User: The target is bacterial phosphoribosylglycinamide formyltransferase: MILSMRIITELKEILYAKGLTLKFVAQELEKRLNKPYTLANLSNKLRNETITYREMKLIAEIIGSNLELK

The starting antibody Fv, numbered sequentially along each chain, is: VH: EVQLVESGGGLVKPGGSLRLSCAASGFTDDDYIDHWVRQTPEKRLEWVATIFSEDNPTYFPDSVKGRFTISRDNAKNSLYLQMNSLRAEDTAVYYCARQNLSPDMPYLFIMDVWGQGTTVTVSS VL: DIVMTQTPLSLSVTPGQPASISCKSSQRILNVLGKDSLNWYLQKPGQSPQLLIYYASNRASGVPDRFSGSGSGTDFTLKISRVEAEDVGVYYCMQGVDAPLTFGGGTKVEIK

Predicted starting complex, target first:
Amino acid sequence: MILSMRIITELKEILYAKGLTLKFVAQELEKRLNKPYTLANLSNKLRNETITYREMKLIAEIIGSNLELK
Amino acid sequence: EVQLVESGGGLVKPGGSLRLSCAASGFTDDDYIDHWVRQTPEKRLEWVATIFSEDNPTYFPDSVKGRFTISRDNAKNSLYLQMNSLRAEDTAVYYCARQNLSPDMPYLFIMDVWGQGTTVTVSS
Amino acid sequence: DIVMTQTPLSLSVTPGQPASISCKSSQRILNVLGKDSLNWYLQKPGQSPQLLIYYASNRASGVPDRFSGSGSGTDFTLKISRVEAEDVGVYYCMQGVDAPLTFGGGTKVEIK
């Protein structure tokens, strides 16, 4: 639970500092995965720990960043 | 069609407070980033505050951090800047500005729409 | 903080002649999407700033094609191919890659 809240919070902080939003990330995921992908889908997956490693790796590529587990 | 209108400027003594308002109209998108930017008497432009429509996170430069807060009232389509502990160097014309986010032109701090400005004078 | 340096500080131009304004950043302003996050604004006398150019070279809606932006990395230029009377005002560059967002000091353009 605590780690899951930390991941979505940490991602938001990185995004907002770069002028990006979760909605932008969801739109980019939709393009790269070539299937519907909404802000609600992304938010729920981050919150519920159902986001895949592939999805997190794509997010890191989209924002030009590395996600570190500490 | 789209419009931002600031109000609430005035003359205030050092250490005083003011609340600026920015009324937004004509915007149809619900994804946007709002800013306050001030213009000093020397005509320099200085970024003052940012708030995102997504989750309302806020950002400030060190020069105003802890003294200024930014907020939104979505029901009134209004943006606010609360300025406390005002100093002479806060004297400026204060503009609100908005960037609408779109899939084809995502983000990165582009101040597309500006208000007319409201003048704040901090003087003994 | 990223410092934005504009030159010249002022420019007096004969109508119909070209004008060129330089903006240099203290570090690269290439964003994570691979775009130079350099914006140009014009503030006409008695008006608020208005967006002219974003991502170094893209004209904002309604901006005449006599305005063009170029450059990359740390060196950027705004050109006006033929200056008209309505182009008078102060031009500002701004970096939008990292907070604090920072503006150049401005370039005043006036007609001789």

Model: All structures and binding outcomes here are computed predictions, not measurements.

User: Would you expect heavy-chain Tyr107→Asp to help this antibody engage the target?

Model: No, it is predicted to hinder engagement. A small acid replaces an aromatic ring in CDR-H3, but neither version is placed reliably on the target, so contacts cannot explain the loss.

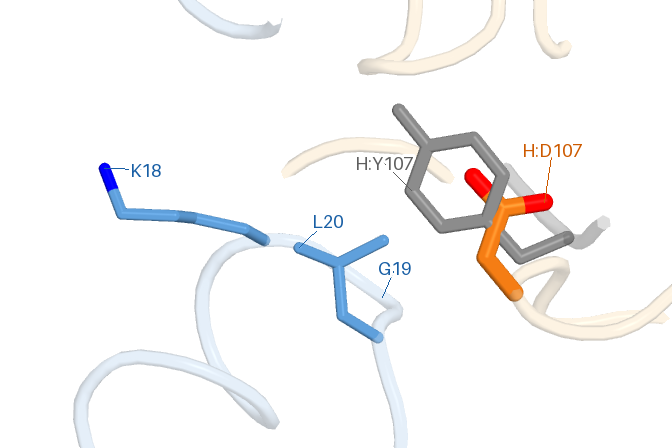
Heavy-chain Tyr107→Asp, with the old side chain gray, the new one orange, and target Lys18, Gly19 and Leu20 blue. These views use one predicted model apiece and draw its polar contacts as dashes; the discussion ignores those that don't recur across predictions.

User: Would the heavy-chain Leu108→Trp mutant bind less well than the starting design?

Model: Yes, less well, by prediction. Tryptophan adds bulk to CDR-H3, and the binding mode stays uncertain, leaving no dependable contacts to compare.

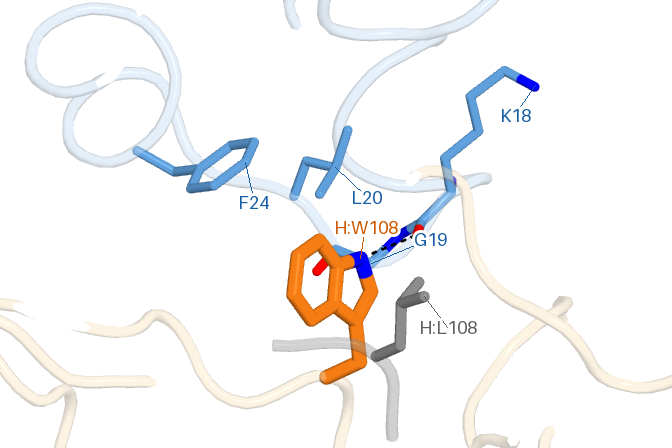
Heavy-chain Leu108→Trp near target Lys18, Gly19, Leu20 and Phe24.

User: Does heavy-chain Tyr107→Phe sacrifice binding strength?

Model: Yes, predicted strength falls. Only a hydroxyl is removed, but without a trustworthy arrangement of the complex, its role is unclear.

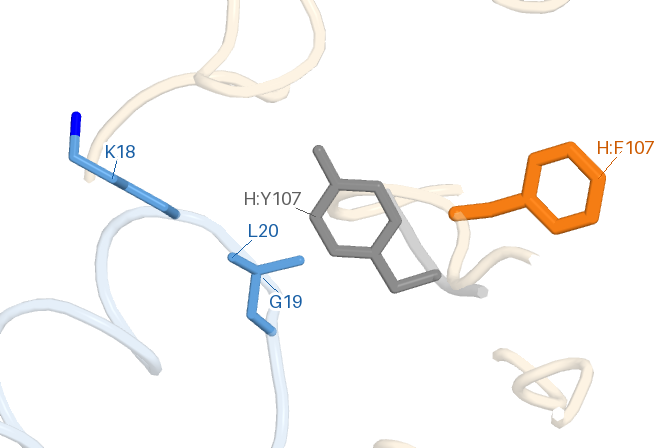
Heavy-chain Tyr107→Phe near target Lys18, Gly19 and Leu20.

User: What is the net effect of heavy-chain Phe109→Glu?

Model: A net loss in computed binding, so the starting design stays. A charge replaces a hydrophobic ring in CDR-H3, again with no settled interface to show why it matters.

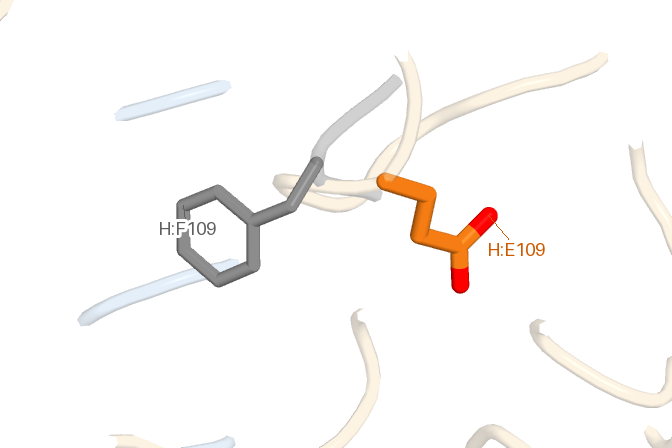
Heavy-chain Phe109→Glu, with the old binder overlaid on the new pose and no target residue close enough to draw.

User: Is it true that heavy-chain Leu108→Gly would leave binding unaffected?

Model: No, predicted binding rises sharply, and this mutant becomes the current lead. The antibody now takes a well-defined position, with its Gly108 forming a backbone-to-backbone hydrogen bond to target Gly19. Having no side chain probably lets the two backbones meet, or lets CDR-H3 bend in a way that leucine resists.

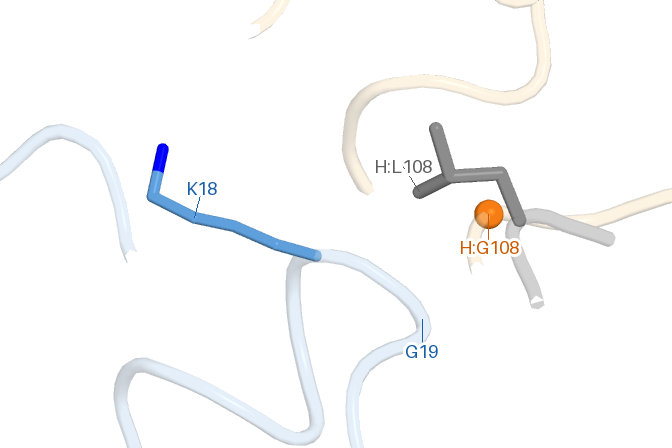
Heavy-chain Leu108→Gly beside target Lys18 and Gly19.

User: What's the effect of heavy-chain Gly108→Ala on binding?

Model: Negative, and strongly so in the prediction. The defined binding mode disappears, and with it any dependable bond to target Gly19. Even a methyl group seems too much here.

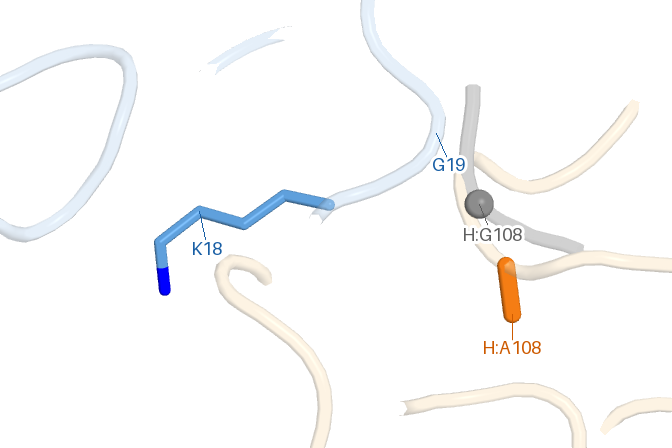
Heavy-chain Gly108→Ala beside target Lys18 and Gly19.

User: Would you expect heavy-chain Tyr107→Gln/light-chain Leu33→Met to help engagement?

Model: No, modelled engagement is about the same, and the current lead is kept. Heavy-chain Gln107 rests against target Leu20 and Phe24 as the tyrosine does, while Met33 in light-chain CDR-L1 preserves the contact with target Phe24. Both positions appear to allow more than one way of covering this hydrophobic patch.

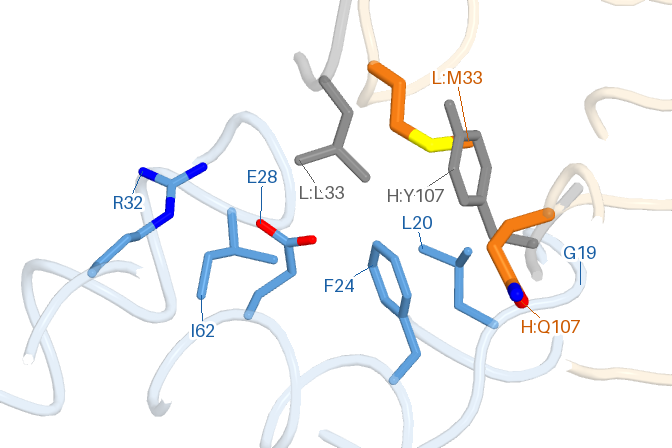
Heavy-chain Tyr107→Gln/light-chain Leu33→Met among target residues including Leu20, Phe24 and Ile62.

User: Would the heavy-chain Asp55→Ile/Phe109→Gln mutant bind less well than the current lead?

Model: Yes, it is expected to bind far less well. In the lead, Asp55 of CDR-H2 forms a salt bridge with target Lys12 and touches target Tyr16, while heavy-chain Phe109 lies along target Ala17, Lys18 and Gly19. The mutant gives up both the charge and the ring and has no reliable placement. Either change could be responsible.

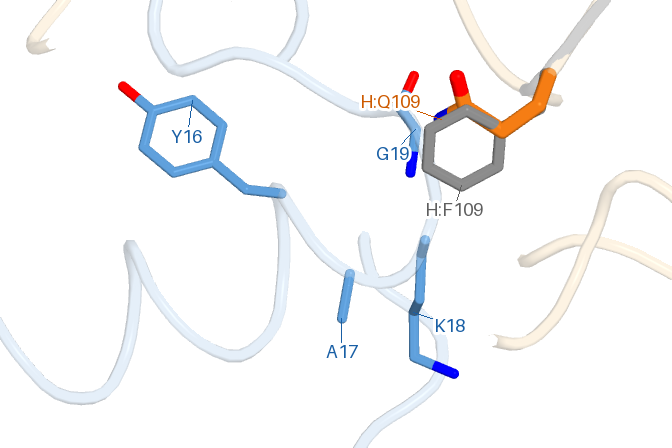
Heavy-chain Phe109→Gln, overlaid on the earlier pose, with target Tyr16, Ala17, Lys18 and Gly19.

User: Does heavy-chain Glu54→Asp/light-chain Val32→Ala sacrifice binding strength?

Model: Yes, a great deal of predicted strength. Heavy-chain Glu54 hydrogen-bonds to target Tyr16 and the backbone of target Leu22 and Lys23, nestling against Tyr16, Thr21 and Leu22. Light-chain Val32 meets target Ile62, Ile63 and Gly64. With both shortened, the complex becomes uncertain. The smaller side chains may fail to reach their partners, though their effects cannot be separated.

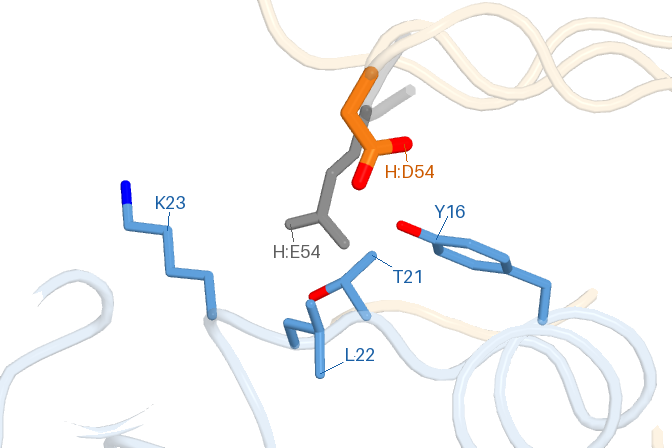
Heavy-chain Glu54→Asp, overlaid on the earlier pose, with target Tyr16, Thr21, Leu22 and Lys23.

User: What is the net effect of giving the current lead heavy-chain Glu54→Phe/light-chain Val32→Tyr?

Model: A large net loss in predicted binding, with no convincing docking. Phenylalanine cannot make the glutamate's side-chain hydrogen bonds, and tyrosine may crowd the surface around target Ile63. Neither change can be singled out.

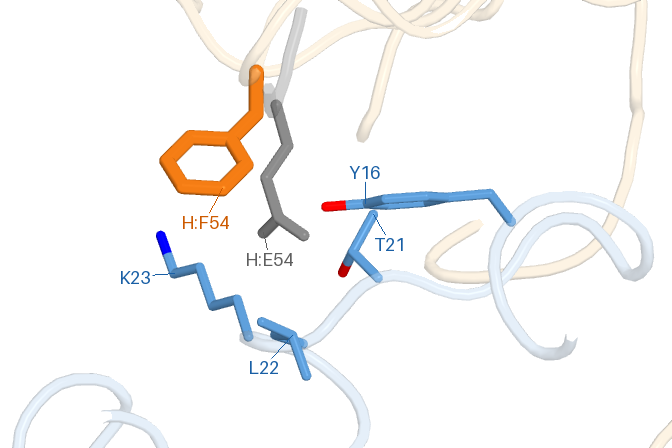
Heavy-chain Glu54→Phe, overlaid on the earlier pose, with target Tyr16, Thr21, Leu22 and Lys23.

User: Is it true that heavy-chain Asp55→Phe would leave binding unaffected?

Model: Yes, computed binding is essentially unaffected, and the lead keeps its aspartate. The salt bridge to target Lys12 and contact with target Tyr16 give way to packing against target Leu22. Either the bridge contributes little or the new contact compensates. This tolerance suggests that Phe109→Gln is the costlier half of heavy-chain Asp55→Ile/Phe109→Gln, although isoleucine is untested alone.

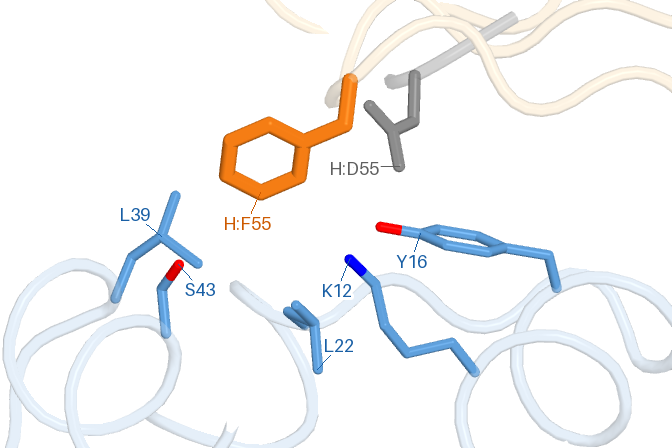
Heavy-chain Asp55→Phe among target residues including Lys12, Tyr16 and Leu22.

User: What's the effect of heavy-chain Glu54→Trp?

Model: Negative, by a wide predicted margin. This change alone unsettles the complex. A carboxylate suits the site because it can accept hydrogen bonds from the target's Tyr16 hydroxyl and backbone at Leu22 and Lys23. A bulky indole cannot do that, and may not fit.

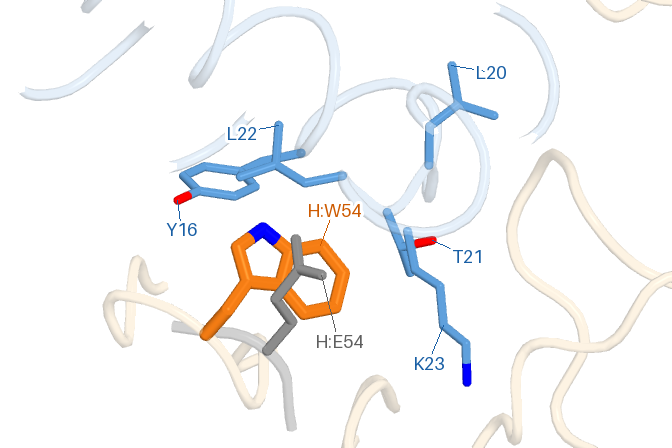
Heavy-chain Glu54→Trp with target Tyr16, Leu20, Thr21, Leu22 and Lys23.

User: Would you expect heavy-chain Phe109→Leu to help the antibody engage?

Model: No, it is predicted to hinder engagement severely. The antibody shifts on the target, and leucine contacts target Met5 and Thr9 instead of Ala17, Lys18 and Gly19. Hydrophobicity alone seems insufficient, perhaps because a flat ring lies better along that stretch.

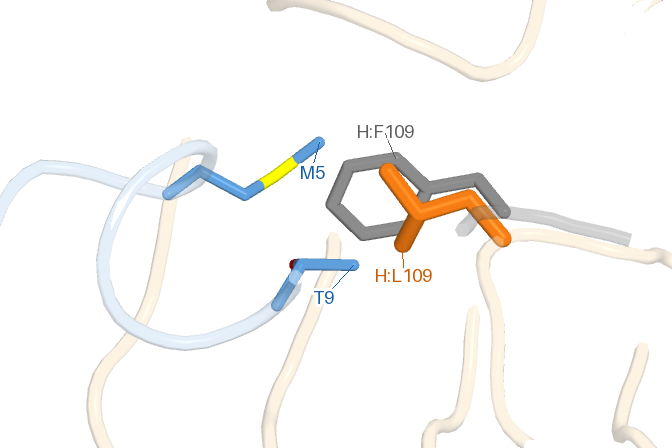
Heavy-chain Phe109→Leu with target Met5 and Thr9, the old binder overlaid on the new pose.

User: Would the light-chain Ala99→Val mutant bind less well than the current lead?

Model: No, it is predicted to bind better, and it becomes the current lead. Alanine in CDR-L3 only grazes target Ala17, whereas valine sits against it and gains a backbone-to-backbone hydrogen bond with it. The branched side chain may fill a gap and steady the loop where that bond can form.

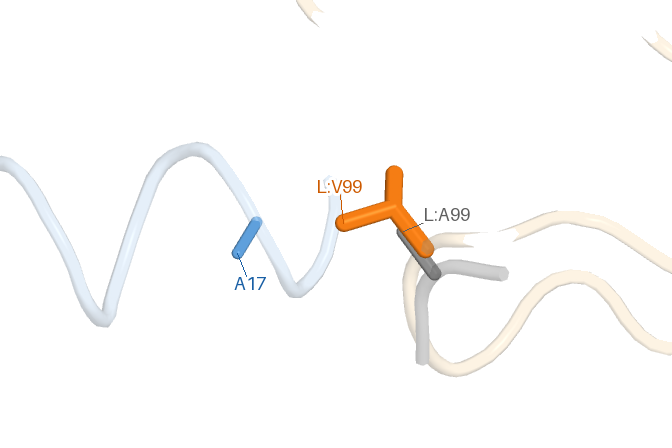
Light-chain Ala99→Val beside target Ala17.

User: Does heavy-chain Asn100→Gln/Tyr107→Ile sacrifice binding strength?

Model: No, modelled strength improves, and both changes join the current lead. Heavy-chain position 100 has no consistent target contact either way, and Ile107 covers target Leu20 and Phe24 as tyrosine does. Nearby, target Phe24 loses contact with heavy-chain Pro106 and gains one with light-chain Val32. The compact isoleucine may let this patch repack more snugly, but glutamine could also help by shaping the loop.

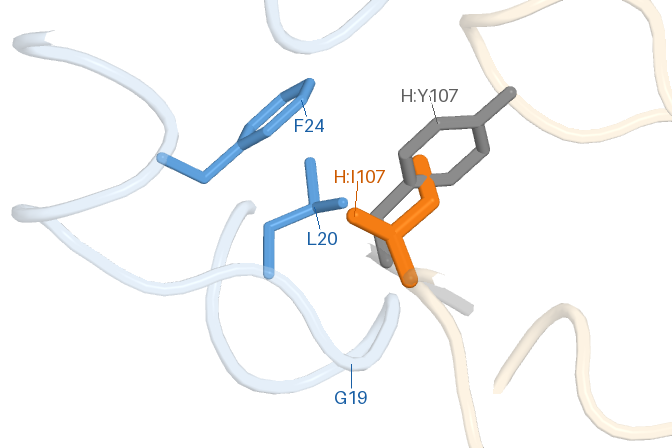
Heavy-chain Tyr107→Ile with target Gly19, Leu20 and Phe24.

User: What is the net effect of altering the current lead with heavy-chain Pro57→Ser?

Model: A net loss in predicted binding, so proline stays. Serine still touches target Tyr16, but other contacts move. Heavy-chain Phe52 leaves target Gly19, heavy-chain Tyr59 loses its hydrogen bond to the target's Ala17 backbone, and light-chain Val32 leaves target Phe24. In exchange, heavy-chain Asp31 settles against target Lys23 and heavy-chain Asp55 hydrogen-bonds to target Tyr16. Proline's rigidity probably keeps CDR-H2 in a more useful shape.

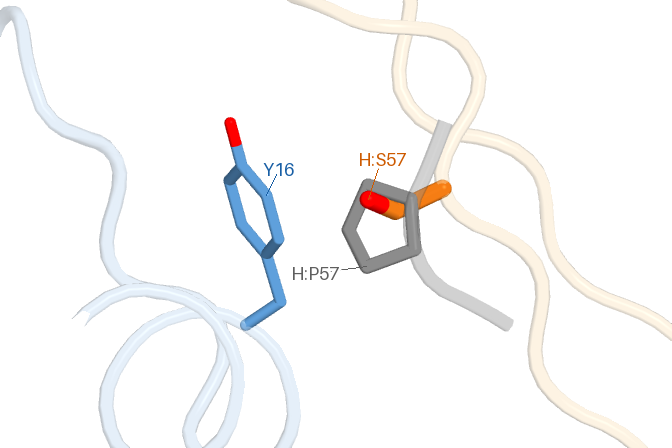
Heavy-chain Pro57→Ser beside target Tyr16.

User: Which design comes out best overall?

Model: The one carrying heavy-chain Asn100→Gln/Tyr107→Ile/Leu108→Gly and light-chain Ala99→Val, predicted to bind far better than the start: VH: EVQLVESGGGLVKPGGSLRLSCAASGFTDDDYIDHWVRQTPEKRLEWVATIFSEDNPTYFPDSVKGRFTISRDNAKNSLYLQMNSLRAEDTAVYYCARQQLSPDMPIGFIMDVWGQGTTVTVSS VL: DIVMTQTPLSLSVTPGQPASISCKSSQRILNVLGKDSLNWYLQKPGQSPQLLIYYASNRASGVPDRFSGSGSGTDFTLKISRVEAEDVGVYYCMQGVDVPLTFGGGTKVEIK

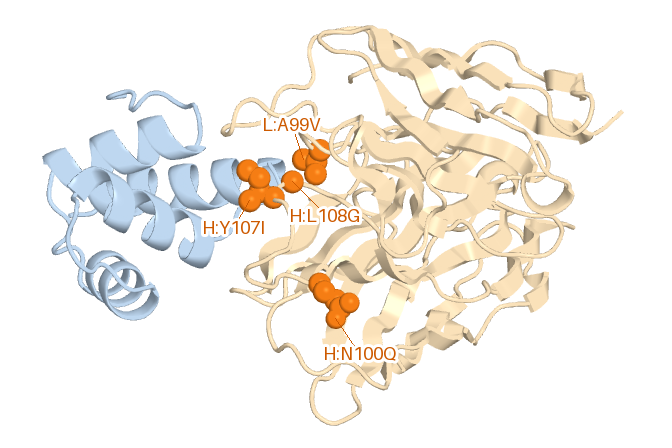
The final complex, with the target pale blue, the binder pale orange, and side chains that differ from the start as orange spheres.

User: What does this target want from a binder?

Model: The predictions favor close pairing with the target's backbone from Ala17 to Gly19. That calls for glycine at heavy-chain 108, phenylalanine at heavy-chain 109, and valine rather than alanine at light-chain 99.

Around target Tyr16, they favor heavy-chain Glu54 as a hydrogen-bond acceptor and Pro57 as a likely brace, with the rings of heavy-chain Phe52 and Tyr59 alongside. The target's hydrophobic Leu20, Phe24 and Ile63 suit the aliphatic cluster of heavy-chain Ile107 and light-chain Val32 and Leu33, with some latitude at 107 and 33. Heavy-chain Asp31 and Asp55 form salt bridges with target Lys23 and Lys12 respectively, though the latter looks replaceable.

On the heavy chain, the predictions argue against adding a side chain at 108, removing the ring at 109, trading Glu54 for a bulky aromatic, or loosening the loop at Pro57.